# Fitting a nanobody to a phosphatase surface of rings and charges

How can a binder cover exposed hydrophobic side chains when charged groups lie right beside them? Burying a nonpolar surface is generally favorable, but stripping water from a charge is costly unless a partner takes its place. A site on a serine/threonine protein phosphatase from Rhodospirillales poses this problem, with helices bearing tryptophan, methionine and lysine bordered by loops bearing arginine and aspartate.

The target sequence: MATAHSEVFGRLEWARRVWCLGAIHADLARLTGVHDALAARLRPGDRLVYLGNMIGHGPAAVDTIDELLAFRRHFLALPGMEPWDIVHLRGAQEEMWTKLAQLQFAPNPREVLAWMIGQGVGATIRSYGIDPDSGFGHCRDGVLAITRWTARLMQAVHDRPGHDEILSGLRRYATTGPAGLLFVNAGLDTGRPLSEQRDTFWWGSGTGFPAEGPAYGDFRLIVRGFDRAGGGPRLGPHRATVDGGCGFGGKLVAACFEPDGTVADWLEI

The starting nanobody (VHH): QVQLVESGGGLVQVGGSLRLSCVVSGSNFGGMIIGWYRQAPGKRREMVADIDFFGDTDYAGSVKGRFTISRDNAKKTSYLQMNNVKPEDTGVYYCRLMFTDDYWGQGTQVTVSS

Here is the predicted structure of the unmutated complex.
Amino acid sequence: MATAHSEVFGRLEWARRVWCLGAIHADLARLTGVHDALAARLRPGDRLVYLGNMIGHGPAAVDTIDELLAFRRHFLALPGMEPWDIVHLRGAQEEMWTKLAQLQFAPNPREVLAWMIGQGVGATIRSYGIDPDSGFGHCRDGVLAITRWTARLMQAVHDRPGHDEILSGLRRYATTGPAGLLFVNAGLDTGRPLSEQRDTFWWGSGTGFPAEGPAYGDFRLIVRGFDRAGGGPRLGPHRATVDGGCGFGGKLVAACFEPDGTVADWLEI
Amino acid sequence: QVQLVESGGGLVQVGGSLRLSCVVSGSNFGGMIIGWYRQAPGKRREMVADIDFFGDTDYAGSVKGRFTISRDNAKKTSYLQMNNVKPEDTGVYYCRLMFTDDYWGQGTQVTVSS
């Protein structure tokens, strides 16, 4: 049975408005700009959701996490804000980062590492002061060598105050409740109930996320933070994409929704 | 270019077994997430099983315990072993490759006869 502080999802019940940020991809400058703008715009009863893919591709993953932690402290210092009013969603980048710690258990560790590096994880490894290519030699040398390499990587994360905490607190989705808003990283499988989605939130369902698509259950609006196709931000009757291509030459989008799906504010920086 | 070719479909009697294959070309197979989906006439396409790049599997409730997904990286092939088939398993079965883009095969027909 889920509680108000469920480990699976963020509960945003009684939100007056929900601010959300699309994929950041370690673009520190754009994130800082959005945080500066948010500091002037946050109101009592607002909630904040980061829609995943906060790291990956860009060079500044460590500094980006530090900035997320700093803004979390700012947010929680505002009157009436509670720890559950700010939510960080898991995206594909955070999922791959988490799985990398278990590389020694992959059936083909070298191929998995090569794929992860090519999907943006290489930049994250490098930001923690480790050469991503050094892992290939460890993969050649066997399970103990791989384990020493992943242990070094995880120690680098542990040595940064708050990094373990934020990465362990990621939610799969967030919602204001039935008949309200649903926040996800990249999409979901509309043929499955929320409790059975598992990892489709960040890998996708294979049916896409068309702006003109039908409602999912009783939700007024489903908001995603990452469009792998790079189609830019879009608003439809039941779907919203809050992704301007940040990390790939585009802007970082932050959008504010009321629980009825109305757009209250919109930033692109 | 990534190409997915399903095979192994056909007629099977209720309670019987069938093994579907999906051969993948033009990709880094070892880093891929592979899924099997099916579509019955008049119904939406639904997930049947998937297997990630660590070998972790997931199954739809309707097939759990009866179907097994696997992969053979040397042959760049995913298999769906279908045991104790039921009439509701009838449909077109599709292989899906999940990474930066979604890729689908053309599908293979499975028909369960009583």

All structures and binding effects here, however believable, are computed rather than measured. Numbering runs sequentially along each chain and follows no antibody scheme. Each trial mutates the template, meaning the best binder so far, and is compared with it. CDR1, CDR2 and CDR3 are the nanobody's variable loops.

## CDR3, CDR2 and the target's helices

Trial 1 makes F99Y in CDR3, which is expected to enhance affinity. The binder's Phe99 rests on target Trp115 and hydrogen-bonds through its backbone to target Arg228. Tyrosine keeps both interactions and also lies against the target's Ala92, Trp203 and Arg228. New contacts appear elsewhere too, including a hydrogen bond from binder Asn28 to the backbone of target Glu111. A more fully seated ring is a likely source of the gain, and Tyr99 enters the template.

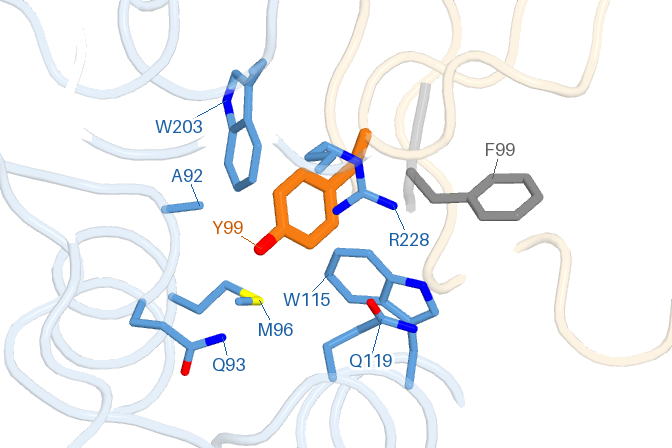
F99Y near Ala92, Trp115, Trp203 and Arg228, with the old side chain in gray, the new one in orange and target residues in blue. In every panel, a dashed line is a polar contact in that particular model; the discussion ignores those that don't recur across predictions.

In trial 2, the CDR2 mutation F53E is also expected to enhance affinity. Phenylalanine here touches the target's Lys99, Val112, Trp115, Met116 and Trp203. Glutamate gives up most of that packing, staying against Val112 and forming a salt bridge with Lys99, while binder Asp56 loses its own bridge to that lysine. Pairing the charge from this position seems to be worth more than broad hydrophobic contact. Glu53 is carried forward.

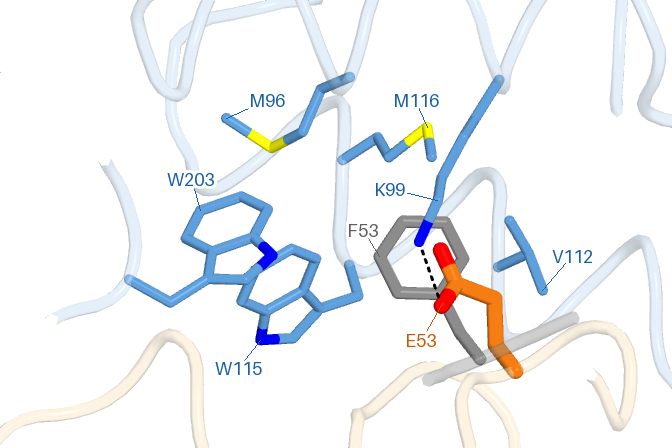
F53E beside target Lys99, Val112, Trp115, Met116 and Trp203.

Trial 3 changes the next residue with F54K and is expected to reduce affinity sharply. The binder's Phe54 lies across target Lys99, Gln102, Phe105 and Ala106, where a helix gives way to a loop. The variant cannot be placed reliably on the target, so its contacts are unknown. Plausibly, it suffers both from losing the ring and from bringing a positive charge near target Lys99. Phe54 stays.

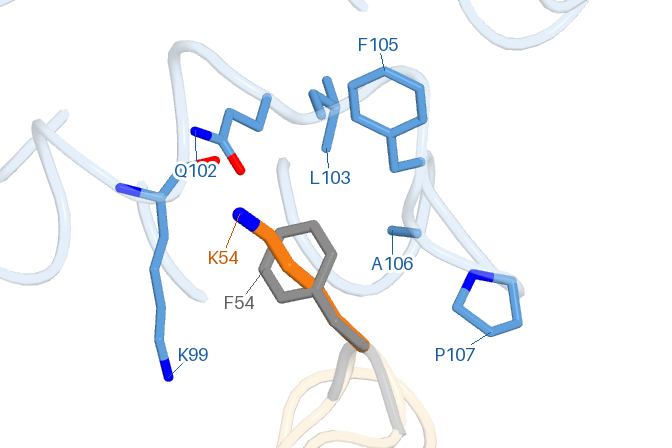
F54K, laid onto the template's pose, near target Lys99, Gln102, Phe105 and Ala106.

For trial 4, D101G in CDR3, affinity is expected to fall. The aspartate only grazes target Arg228, and glycine makes no lasting contact, while binder Thr100 gains a hydrogen bond to target Gln119. These contacts do not readily explain the loss, although glycine may make the loop too flexible. The template keeps Asp101.

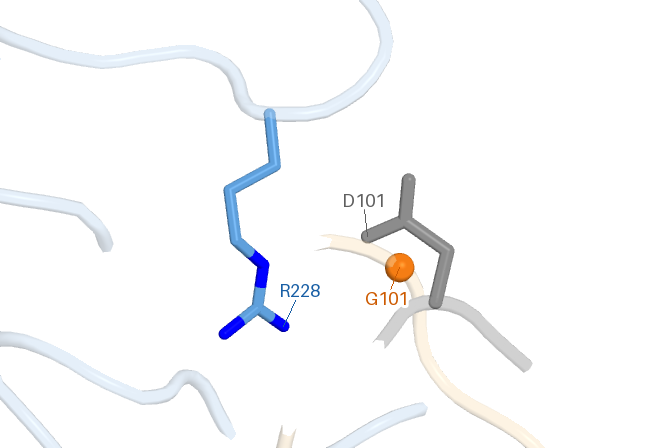
D101G next to target Arg228.

Trial 5 combines D52T/F54I/D58E/Y99F across CDR2 and CDR3, and the set is expected to reduce affinity greatly. In the template, Asp52 pairs with target Lys99, Asp58 pairs with target Arg192 and Arg198, Phe54 covers the helix end, and Tyr99 touches both target tryptophans. No dependable binding arrangement emerges for the variant. Y99F undoes an earlier gain, but the damage cannot be apportioned among the mutations, and none is kept.

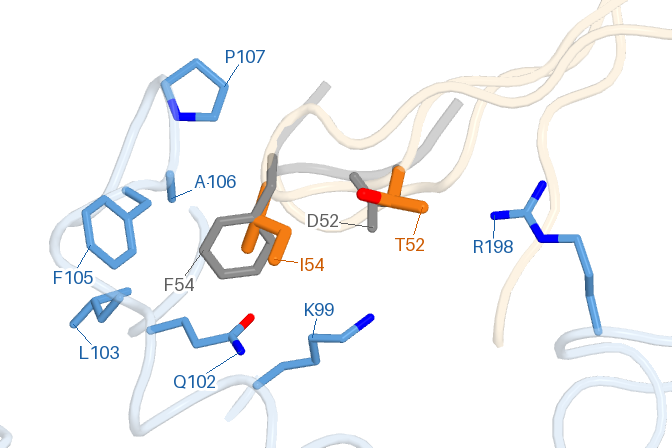
F54I and D52T with target Lys99, Gln102, Phe105, Ala106 and Arg198.

T100P, the CDR3 mutation of trial 6, is expected to enhance affinity. Threonine only brushes target Trp115 and Arg228, whereas proline sits against target Gln119 and makes a backbone hydrogen bond to Arg228. The binder's Tyr99 also regains contact with target Ala92 and Arg228, and its Asn28 meets Trp115. Proline restricts backbone rotation, so it may hold the loop in a shape that suits this surface. The template now carries Pro100.

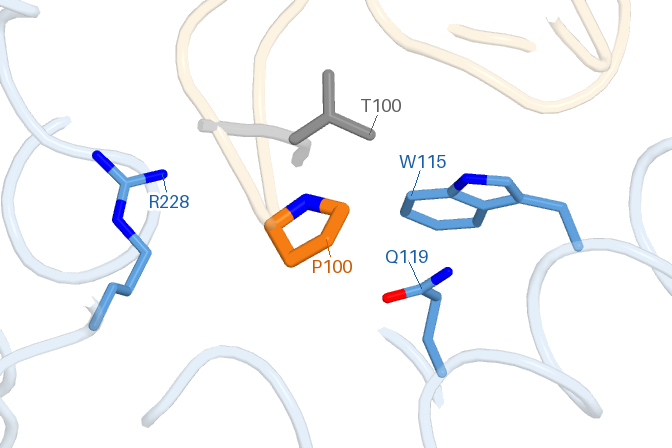
T100P among target Trp115, Gln119 and Arg228.

Trial 7 restores the original CDR2 residue with E53F, a change expected to reduce affinity. The ring recovers its contacts with target Trp115, Met116 and Trp203, but this position's salt bridge to target Lys99 disappears, and binder Asp56 pairs with the lysine again. The binder's Asn28 and Met32 also come away from Trp115. The result agrees with trial 2 and shows that touching more residues need not improve a design. Glu53 remains.

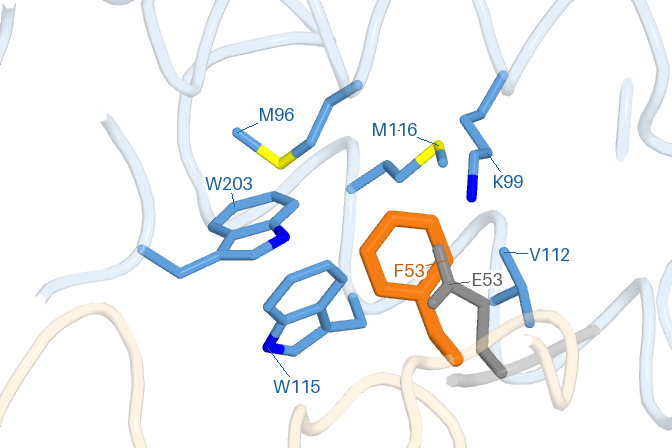
E53F facing target Lys99, Val112, Trp115, Met116 and Trp203.

With P100Q in CDR3, trial 8 is expected to reduce affinity. Glutamine leans on target Trp115 but lacks proline's contact with target Gln119 and its backbone bond to Arg228. The binder's Tyr99 also loses touch with target Ala92 and Met96. This supports the idea that proline helps position the neighboring ring in this template, which retains Pro100.

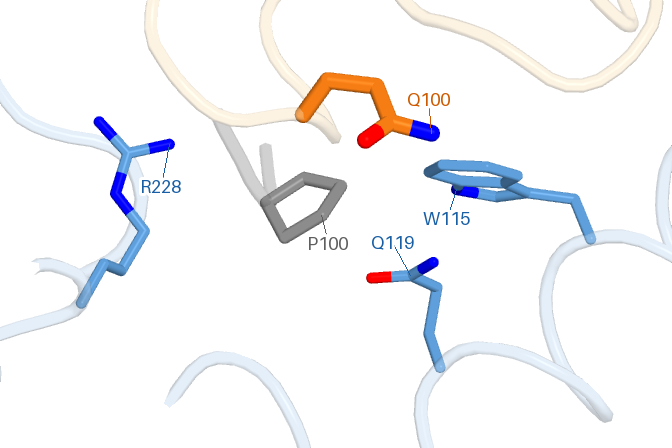
P100Q alongside target Trp115, Gln119 and Arg228.

Trial 9 introduces M98G, also in CDR3, and reduced affinity is expected. Methionine makes only glancing contact with target Trp115 and Trp203, and glycine makes none that persists. The other losses are indirect, as binder Tyr99 leaves target Met96 and binder Asn28 leaves Trp115. As in trial 4, a residue with little direct contact may be supporting the loop's shape. Met98 is kept.

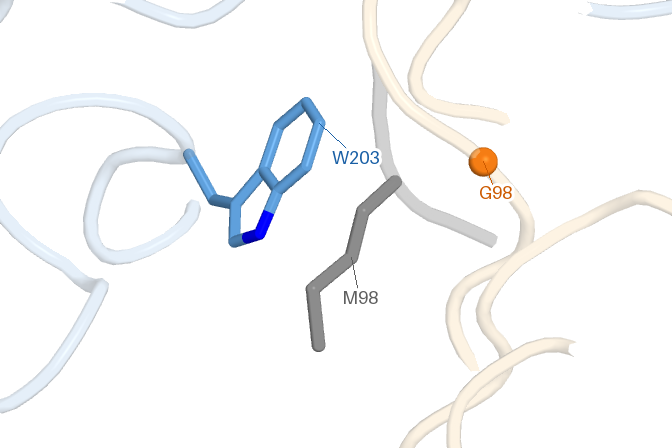
M98G near target Trp203.

In trial 10, D52E lengthens a CDR2 side chain by one methylene group and is expected to reduce affinity severely. Both acids form a salt bridge with target Lys99, but glutamate also comes close to the target's Glu95 and Asp199. Repulsion from these acids is the likely cost, a reminder that conserving a charge does not conserve its surroundings. Asp52 stays in the template.

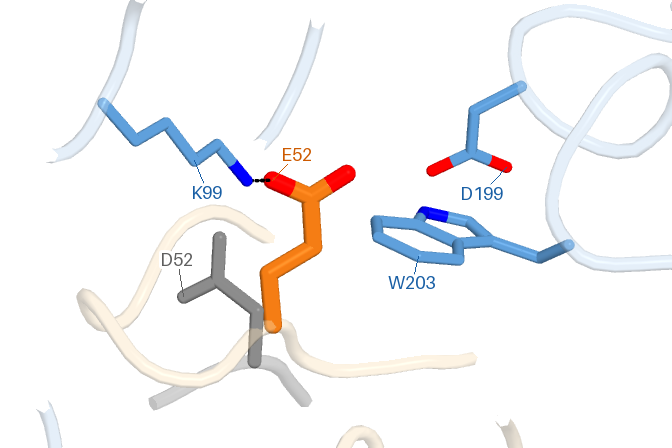
D52E with target Lys99, Asp199 and Trp203.

## CDR1, the target's tryptophans and its Glu111

Trial 11, M32N in CDR1, is expected to reduce affinity. Methionine lies against target Trp115, and asparagine keeps that contact while adding a hydrogen bond to it. Elsewhere, binder Met98 gains a backbone bond to target Arg228, and binder Tyr99 loses contact with target Met96. The new bonds may not repay the cost of removing water from a polar amide. The template holds on to Met32.

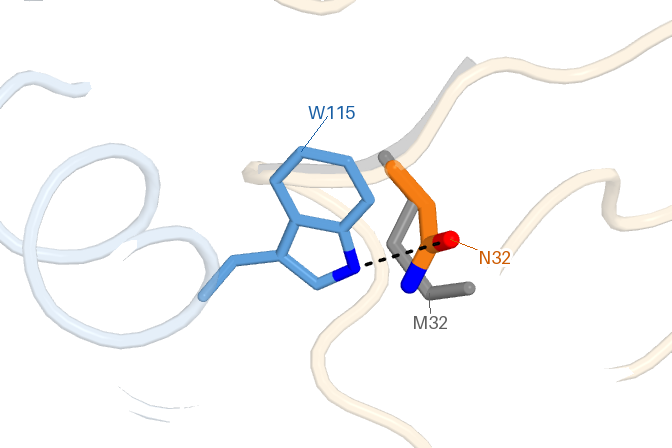
M32N against target Trp115.

G30V, in trial 12, is expected to leave affinity essentially unchanged. This CDR1 glycine hydrogen-bonds through its backbone to target Glu111. Valine instead nestles against target Asn108 and Glu111, while binder Asn73 stops packing against Asn108. The exchange appears roughly even, and the mutation is not adopted here.

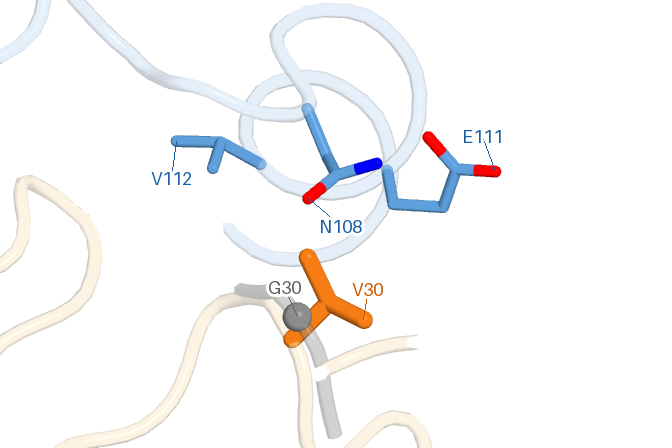
G30V beside target Asn108, Glu111 and Val112.

Trial 13 makes N28R in CDR1, for which a large reduction in affinity is expected. Asparagine hydrogen-bonds to the backbone of target Glu111 and fits against that residue and Trp115. Arginine might look like a natural partner for the glutamate, yet the variant has no trustworthy placement on the target. Perhaps the long side chain cannot reproduce the small amide's close fit. Asn28 is retained.

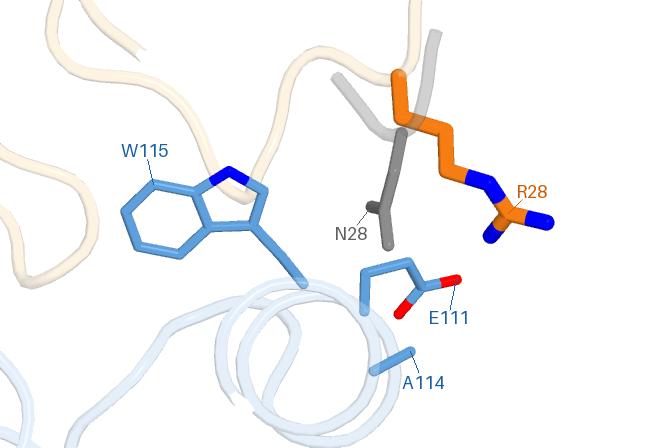
N28R near target Glu111, Ala114 and Trp115.

Trial 14 swaps isomers in CDR1 with I33L and is expected to reduce affinity markedly. Both side chains contact target Trp203, and the only evident loss is between binder Asn28 and target Trp115. That hardly accounts for so large an effect. Isoleucine branches closer to the backbone than leucine, which may matter for local shape. Ile33 stays.

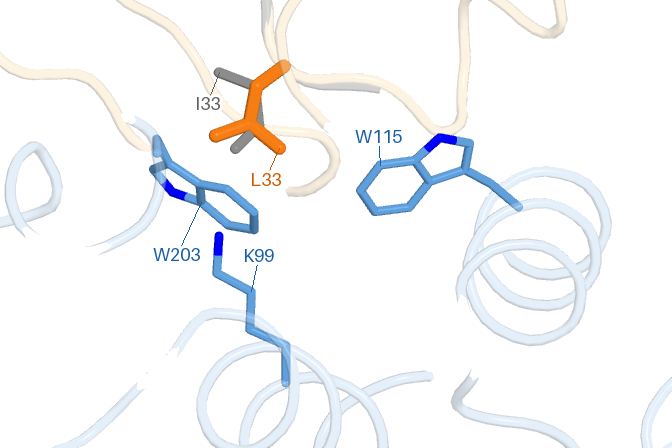
I33L with target Lys99, Trp115 and Trp203.

## The bordering loops and the aromatic center

Trial 15 alters all three CDRs with G30V/G55E/D58H/P100T, a combination expected to enhance affinity. Binder Val30 again trades a backbone bond for packing against target Asn108 and Glu111. Binder Glu55 reaches target Pro107, where glycine had no stable contact. His58 gives up aspartate's salt bridges with target Arg192 and Arg198 but rests against Arg198 and hydrogen-bonds to it, while binder Asp50 gains a salt bridge to that arginine. In CDR3, Thr100 loses proline's backbone bond to target Arg228 but keeps the contact with target Gln119 and adds a hydrogen bond to it.

No single mutation can take the credit. G30V alone is about neutral, and threonine fares worse than proline in trial 6, so the gain may come from the CDR2 changes or from the mutations acting together. All four enter the template.

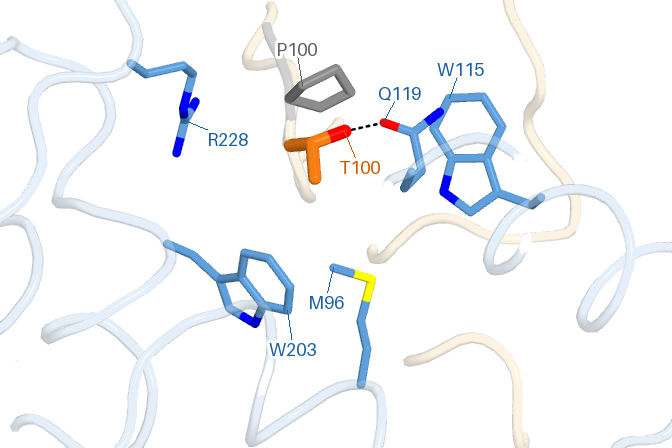
P100T near target Trp115, Gln119 and Arg228.

In trial 16, R96P at the start of CDR3 is expected to reduce affinity steeply. Arginine hydrogen-bonds to the backbone of target Gly204 and lies along Ser205 in the same loop. Proline has no lasting hold on the target, and the binder's Val30, Glu53 and Phe54 lose contacts as well. Such scattered losses suggest that the binder shifts, perhaps because proline both removes an anchor and distorts the loop's base. Arg96 remains.

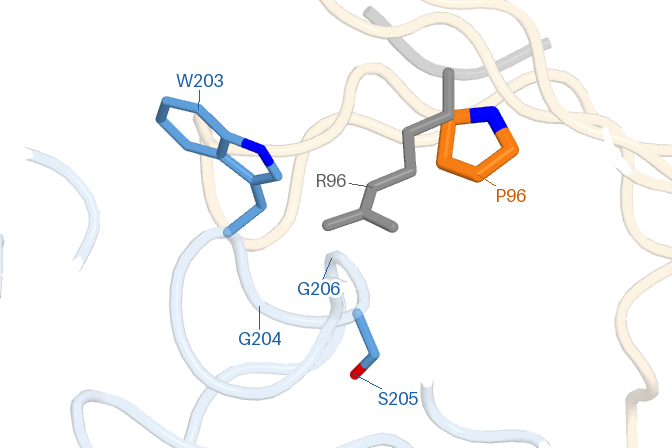
R96P beside target Trp203, Gly204, Ser205 and Gly206.

Trial 17 makes Y99T in CDR3, and affinity is expected to drop substantially. Tyrosine spans target Met96, Trp115 and Trp203. Threonine preserves the backbone bond to target Arg228, but of those three residues it reaches only Trp115. Together with trial 1, this suggests that the position rewards a side chain able to span the hydrophobic cluster. Tyr99 is kept.

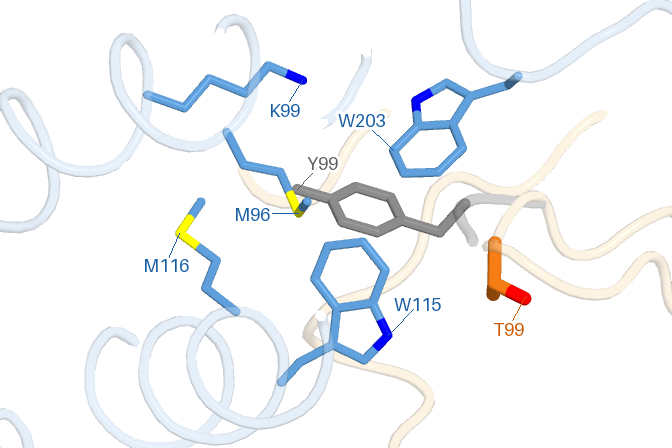
Y99T among target Met96, Trp115 and Trp203.

## The interface as a whole

The best design is the template from trial 15. It differs from the starting nanobody by G30V/F53E/G55E/D58H/F99Y, with position 100 back at threonine. Its interface is modelled with confidence, and its affinity is expected to be greatly enhanced over the start.

Its sequence: QVQLVESGGGLVQVGGSLRLSCVVSGSNFVGMIIGWYRQAPGKRREMVADIDEFEDTHYAGSVKGRFTISRDNAKKTSYLQMNNVKPEDTGVYYCRLMYTDDYWGQGTQVTVSS

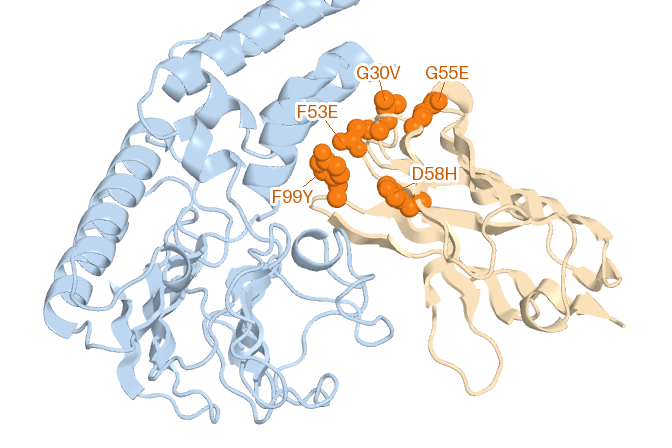
The final complex, with the target in pale blue, the binder in pale orange and side chains that differ from the start as orange spheres.

The predictions favor a binder with aromatic rings in specific places: Tyr99 across the target's Met96, Trp115 and Trp203, and Phe54 over the target's surface from Lys99 to Ala106. They favor acids facing target Lys99, with the short Asp52 and the longer Glu53. In CDR1, they prefer the small amide of Asn28 and the nonpolar Met32 against target Trp115, and the β-branched Ile33 against target Trp203.

Around the edge, the favored binder uses Arg96 to hold the target's backbone at Gly204. Its Asp102 pairs with target Arg228 and its Trp104 rests on target Gly206, though neither is tested by mutation. Binder positions 30, 55, 58 and 100 allow more variety, at least in combination.

The predictions argue against positive side chains at binder positions 28 and 54, a longer acid at 52, phenylalanine at 53, proline at 96, a small residue at 99, and glycine at 98 or 101. Overall, they favor covering the target's hydrophobic patches while pairing its lysine from positions that stay clear of the neighboring acids.